A glutamate in a loop, just past the end of a strand, is the landmark of this site on the HotDog ACOT-type domain of human acetyl-coenzyme A thioesterase. All three CDRs of the starting nanobody reach it.

Target sequence: APGEVVMSQAIQPAHATARGELSAGQLLKWIDTTACLAAEKHAGVSCVTASVDDIQFEETARVGQVITIKAKVTRAFSTSMEISIKVMVQDMLTGIEKLVSVAFSTFVAKPVG

Starting nanobody: QVQLQESGGGLVQPGGSLRLSCAASGFTFSDINMYWVRQAPEKGLEWVSTIYVRIDEIYYKESVKGRFTVSRDNAKNTLYLQMNSLKPEDAAQYYCATRDKYGYRNNYDYRGQGTQVTVSS

This is the structural model for those sequences.
Amino acid sequence: APGEVVMSQAIQPAHATARGELSAGQLLKWIDTTACLAAEKHAGVSCVTASVDDIQFEETARVGQVITIKAKVTRAFSTSMEISIKVMVQDMLTGIEKLVSVAFSTFVAKPVG
Amino acid sequence: QVQLQESGGGLVQPGGSLRLSCAASGFTFSDINMYWVRQAPEKGLEWVSTIYVRIDEIYYKESVKGRFTVSRDNAKNTLYLQMNSLKPEDAAQYYCATRDKYGYRNNYDYRGQGTQVTVSS
Repeated sequence: APGEVVMSQAIQPAHATARGELSAGQLLKWIDTTACLAAEKHAGVSCVTASVDDIQFEETARVGQVITIKAKVTRAFSTSMEISIKVMVQDMLTGIEKLVSVAFSTFVAKPVG
Repeated sequence: QVQLQESGGGLVQPGGSLRLSCAASGFTFSDINMYWVRQAPEKGLEWVSTIYVRIDEIYYKESVKGRFTVSRDNAKNTLYLQMNSLKPEDAAQYYCATRDKYGYRNNYDYRGQGTQVTVSS
């Protein structure tokens, strides 16, 4: 979709807990990265994360699956913007997608010096 | 106090339909994500559907897509689950649920007492 940034990752053991599940920390890193790209694409300048809020975790993702993160600007203000983030996981053998997370984050455009 | 009360369950034949209601109070209904979950005897909670209000999207468990429809009436603080083409595997105690702020799979801060759906010939 226009204005949307999409990032896909194959989940590797380094991304997972000892039980083979995608760690929350790694997922949060990918969420922030994708959201920042959407904010910067909108603003045309570097942006920084101001807050992460309203995050919900649903299905877990595991090693061997592919996670897809979609981020888009949902509201824009003078120097800040709200980004919505949706995370899906797909089982490559069946093609079935499941919802992993929905989150919102606020980014602020950095002053141009 | 958050209160949720489900109703509308009953006995239907395979292929039949039911509409469940979830009356809610104690929070700003229009601002909060709502969940439908179910539990069959001797089974864990199973997620059925979620309405995410901030992105205006509804997600369904794969096995119920096309058969179940979630809606809400914000004036009545009521969440609905329209269940069509019911199958024996849909038989369960159905709950509406919500989270205060944080959540993870099969963890909900509030849910009602549930309403029973039975599918049999």

That glutamate is target Glu58. Numbering runs sequentially along each chain, without an antibody scheme. Structures and binding effects alike are computed by a model, not measured.

## Variant 1: R105N

The CDR3 swap R105N leaves predicted affinity about level, and the starting design remains the parent, the best so far. Binder Arg105 forms a salt bridge with target Glu59 and hydrogen-bonds to target Thr60 and the backbone of Phe57 and Glu58. Asparagine lacks the charge, suggesting the bridge is dispensable, though the variant's pose is uncertain.

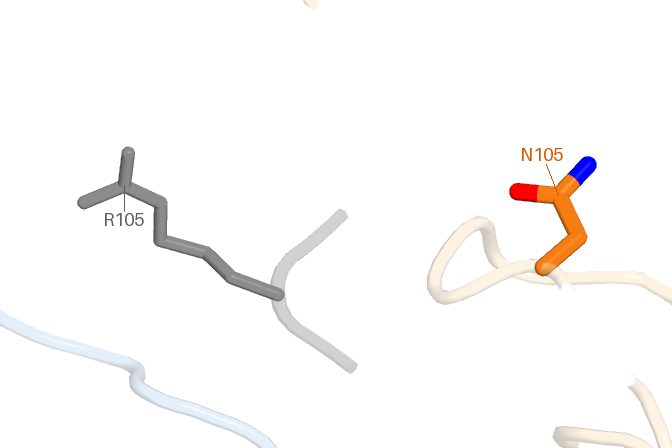
R105N, with the old binder overlaid on the new pose: old side chain gray, new one orange, and target residues blue when close enough to draw, which none is here. Here and below, any dashes link polar atoms that lie close in one sampled model; only those that persist from model to model count as bonds in the text.

## Variant 2: G103Y and R105T

Together, G103Y and R105T rank lower than the parent. In CDR3, Gly103 makes a backbone hydrogen bond with target Phe57. A tyrosine may crowd that close approach, but the new pose is unreliable and the swaps cannot be judged separately.

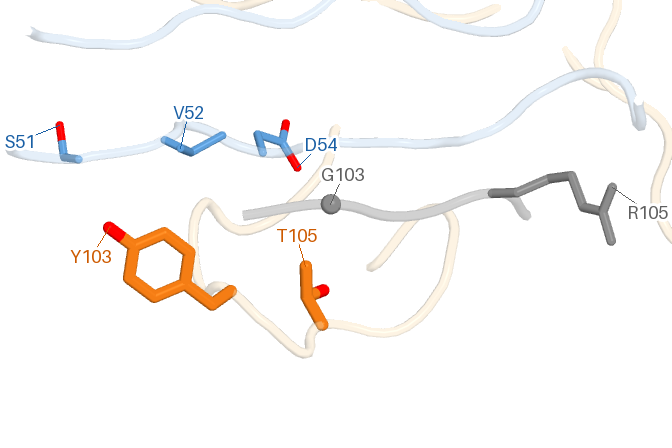
G103Y and R105T in overlay, with target Ser51, Val52 and Asp54.

## Variant 3: Y52V and R54I

Pairing Y52V with R54I in CDR2 is predicted to diminish binding. Binder Tyr52 hydrogen-bonds to target Glu58 and rests against Gln56, Leu99 and Val102. Binder Arg54 forms salt bridges with target Asp53, Asp54 and Glu82. Smaller, nonpolar side chains cannot supply those polar bonds, a plausible cost, although their own contacts are unresolved.

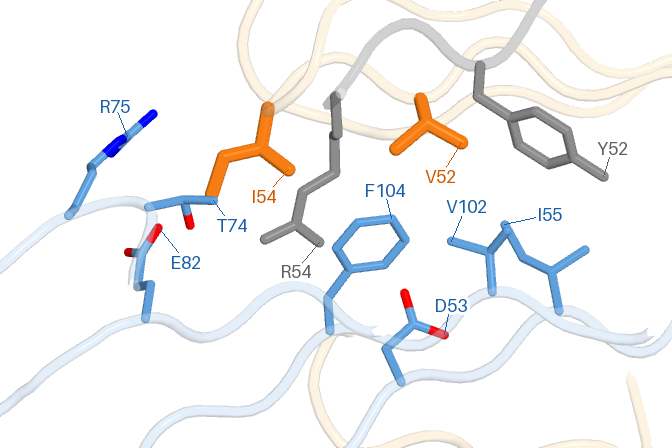
Y52V and R54I, with target residues including Asp53, Glu82, Val102 and Phe104.

## Variant 4: Y52K and K101R

With Y52K and K101R, the modelled interaction gets weaker. Binder Lys101 reaches target Gln56 through its backbone, which arginine could also do, whereas lysine cannot reproduce the flat ring of binder Tyr52. The lost ring is a reasonable suspect, but neither swap is isolated and no dependable pose emerges.

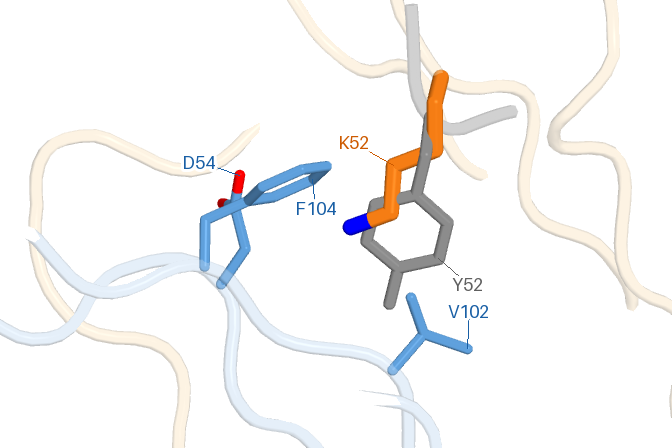
Y52K in overlay, with target Asp54, Val102 and Phe104.

## Variant 5: F29I

F29I, in CDR1, comes out behind in the prediction. Binder Phe29 has no lasting contact with the target and the variant cannot be placed reliably, so contacts do not explain the result.

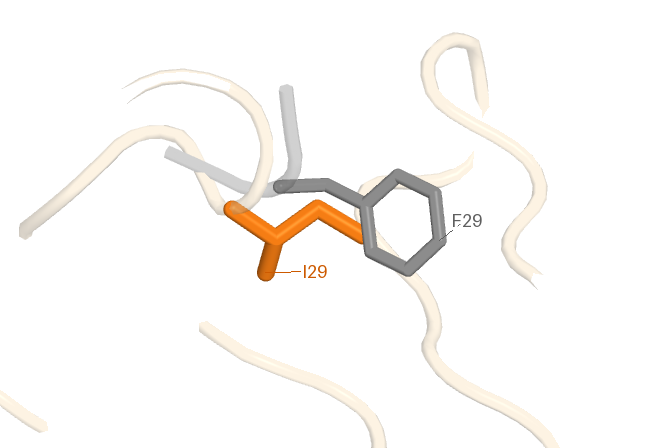
F29I, with no target residue near enough to draw.

## Variant 6: R54F

Predicted affinity is lower with R54F. Phenylalanine might preserve the packing of binder Arg54 against target Phe104, but it offers no charge to the acidic patch nearby. The pose is uncertain, yet lost charge pairing would fit both this variant and the one containing R54I.

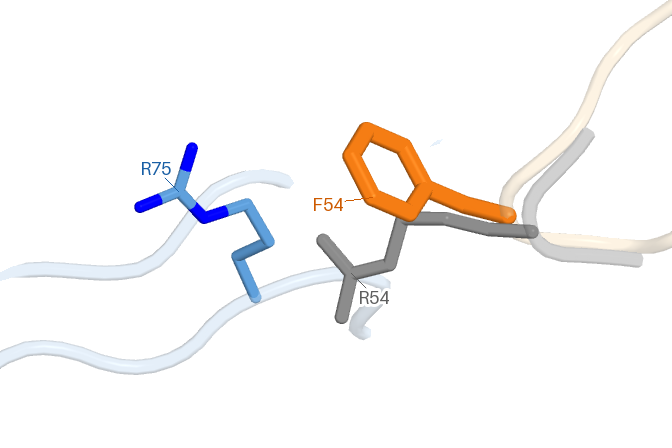
R54F in overlay, with target Arg75.

## Variant 7: I55F

The CDR2 swap I55F ranks lower. Binder Ile55 lies against target Phe104. Phenylalanine is also hydrophobic, so its larger, flatter shape may be the difficulty, though there is no trustworthy pose to confirm this.

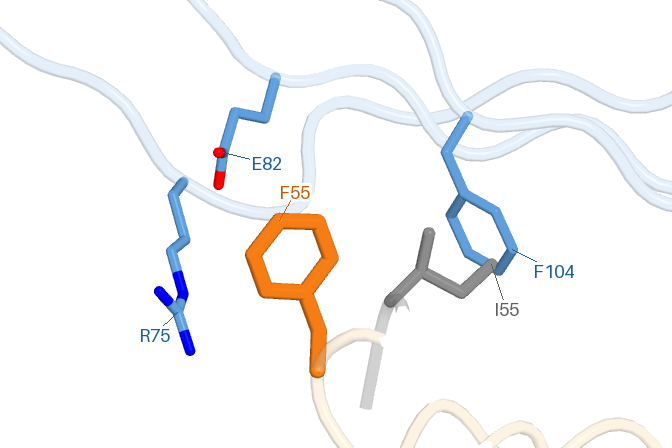
I55F in overlay, with target Arg75, Glu82 and Phe104.

## Variant 8: Y52H

Y52H is predicted to diminish binding. Histidine keeps a ring, but is shorter and more polar than tyrosine. Its placement is unclear. Like valine and lysine, it probably cannot both reach target Glu58 and cover target Leu99 and Val102.

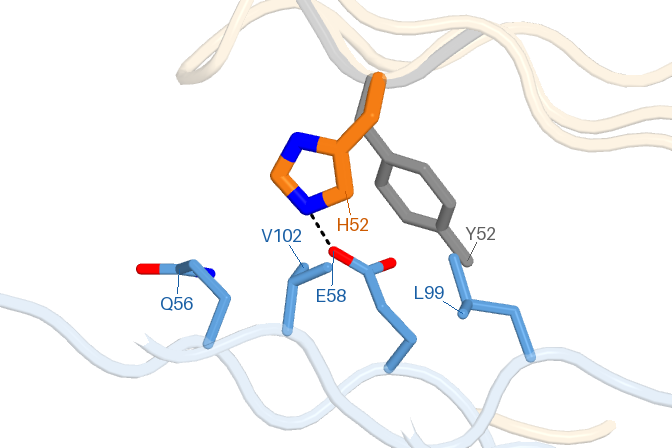
Y52H in overlay, with target Gln56, Glu58, Leu99 and Val102.

## Variant 9: Y59F and G103W

Combining Y59F and G103W puts this variant behind in the prediction. In CDR2, Tyr59 leans on target Lys86 and Leu99 and hydrogen-bonds to that lysine. Phenylalanine removes the hydroxyl, while tryptophan adds bulk where binder Gly103 meets the target backbone. Either could be responsible, and the pose is too doubtful to decide.

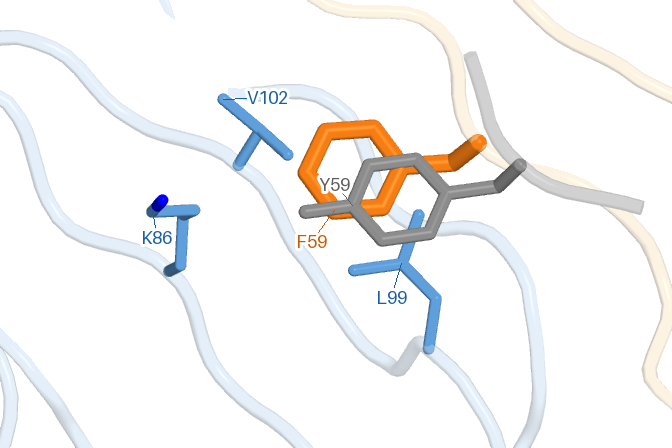
Y59F, with target Lys86, Leu99 and Val102.

## Variant 10: F29I and R105P

Combining F29I and R105P puts this variant ahead in the prediction, and it becomes the parent. Binder Ile29 stays clear of the target. Binder Pro105 gives up the arginine's polar bonds and sits against target Phe57 and Glu58. The framework also joins in: its Trp47 meets target Glu58 and Glu59, and its Lys61 takes over the salt bridge to Glu59.

Since F29I alone ranks lower, the proline probably drives the gain, perhaps by stiffening CDR3, although it is never tested without Ile29.

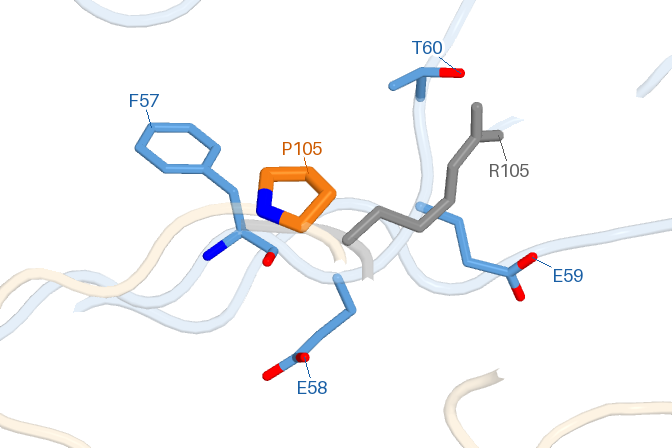
R105P, with target Phe57, Glu58, Glu59 and Thr60.

## Variant 11: D109P

With D109P in CDR3, the modelled interaction gets much stronger, and the swap is carried forward. Neither aspartate nor proline here keeps contact with the target, but binder Tyr102 now settles against target Val52. The effect appears indirect: restricting the backbone or removing a negative charge may favor a loop shape that suits the target strand.

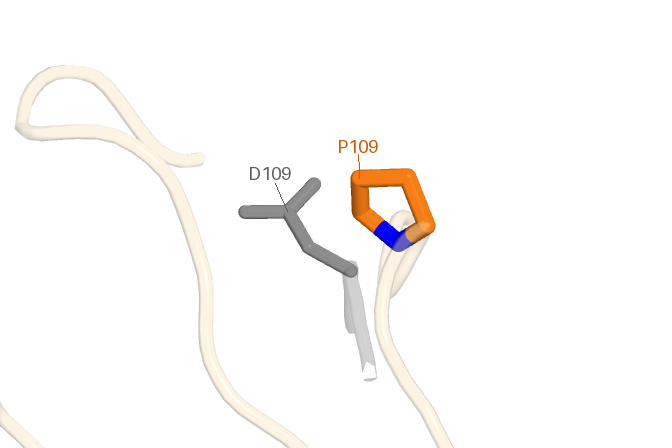
D109P, with no target residue within drawing distance.

## Variant 12: N33W and G103M

Predicted affinity is far lower with N33W and G103M. In the current parent, CDR1's Asn33 hydrogen-bonds to target Asp54, and the backbone of binder Gly103 bonds to target Ile55, Gln56 and Phe57. Bulk at either position could disrupt this close fit, though the new contacts cannot be established. Every variant replacing Gly103 ranks lower, but each carries a second swap.

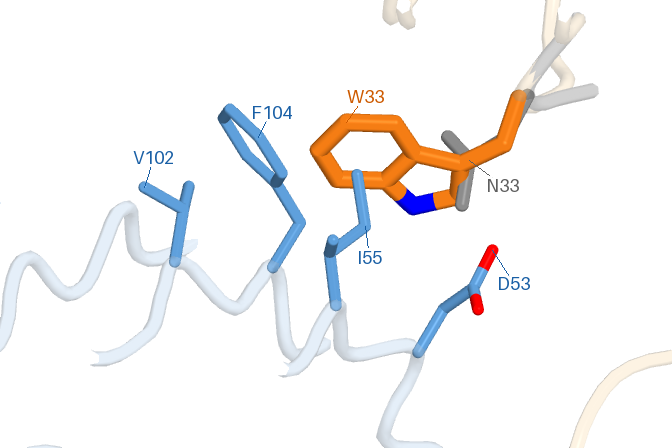
N33W in overlay, with target Asp53, Ile55, Val102 and Phe104.

## Variant 13: Y104M

Y104M ranks about even with the parent and is not kept. Binder Tyr104 only grazes target Phe57, while methionine presses against it more fully. Losses elsewhere may offset this: binder Tyr52 and Glu62 stop packing against target Glu58 and Ile96, respectively, and binder Glu57 loses its salt bridge to target Lys86.

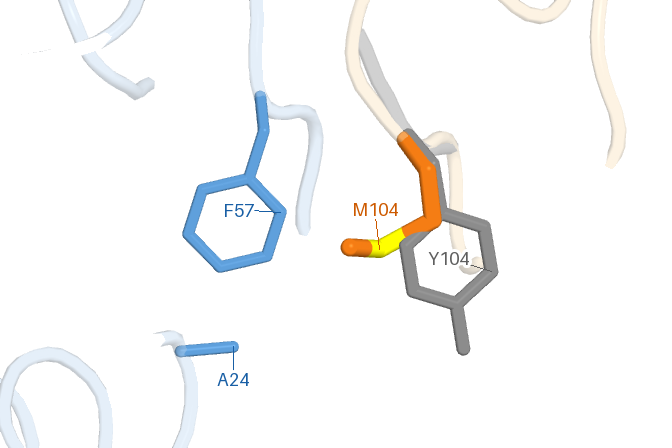
Y104M, with target Ala24 and Phe57.

## Variant 14: Y102I and N106G

The CDR3 swaps Y102I and N106G rank slightly higher together, and both are kept. Binder Tyr102 hydrogen-bonds to the backbone of target Val52 and packs against Val52 and Ile55, whereas isoleucine merely brushes target Ile55 and Gln56. Binder position 106 has no stable contact before or after. Binder Glu62 also leaves target Ile96, and binder Tyr108 loses a hydrogen bond to target Glu58. These contacts do not account for the small gain.

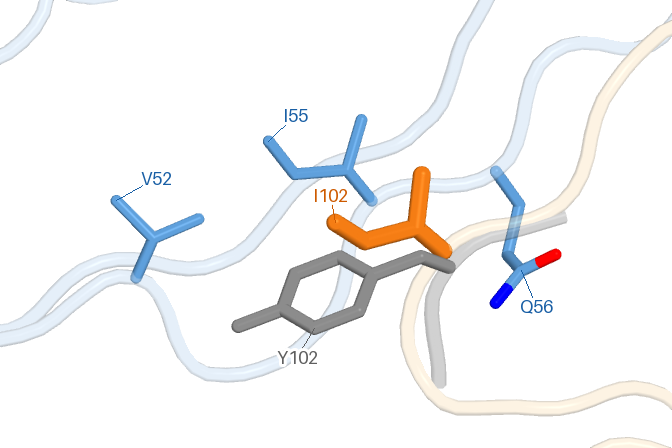
Y102I, with target Val52, Ile55 and Gln56.

## The resulting design

The best design carries F29I, Y102I, R105P, N106G and D109P. It ranks far higher than the start, and its interface is predicted with confidence.

Final sequence: QVQLQESGGGLVQPGGSLRLSCAASGFTISDINMYWVRQAPEKGLEWVSTIYVRIDEIYYKESVKGRFTVSRDNAKNTLYLQMNSLKPEDAAQYYCATRDKIGYPGNYPYRGQGTQVTVSS

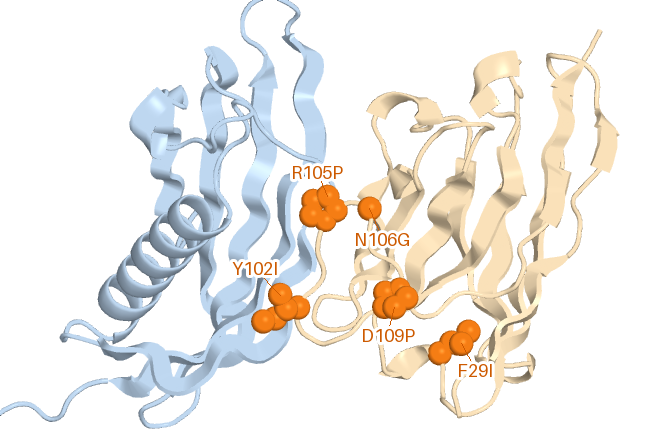
The final complex, with the target pale blue, the binder pale orange and side chains that differ from the start as orange spheres.

## What the target wants

The predictions favor surrounding target Glu58 with hydrogen-bond donors and positive charge, supplied by binder Tyr35, Tyr52 and Arg99. Framework Trp47 packs alongside, and framework Lys61 pairs with target Glu59.

In CDR2, they favor tyrosine at 52 for its ring and hydroxyl, arginine at 54 facing target Glu82, and isoleucine at 55 against target Phe104. Binder Glu57 and Tyr59 hold target Lys86, while CDR1's Asn33 bonds to target Asp54.

CDR3 is modelled as binding largely through its backbone, along target Ile55 to Phe57. The favored loop keeps glycine at 103 and has prolines at 105 and 109, which probably shape it. The predictions argue against replacing binder Tyr52, removing the charge at 54 or enlarging 55 and, less certainly because the swaps are paired, against bulk at 33 or 103.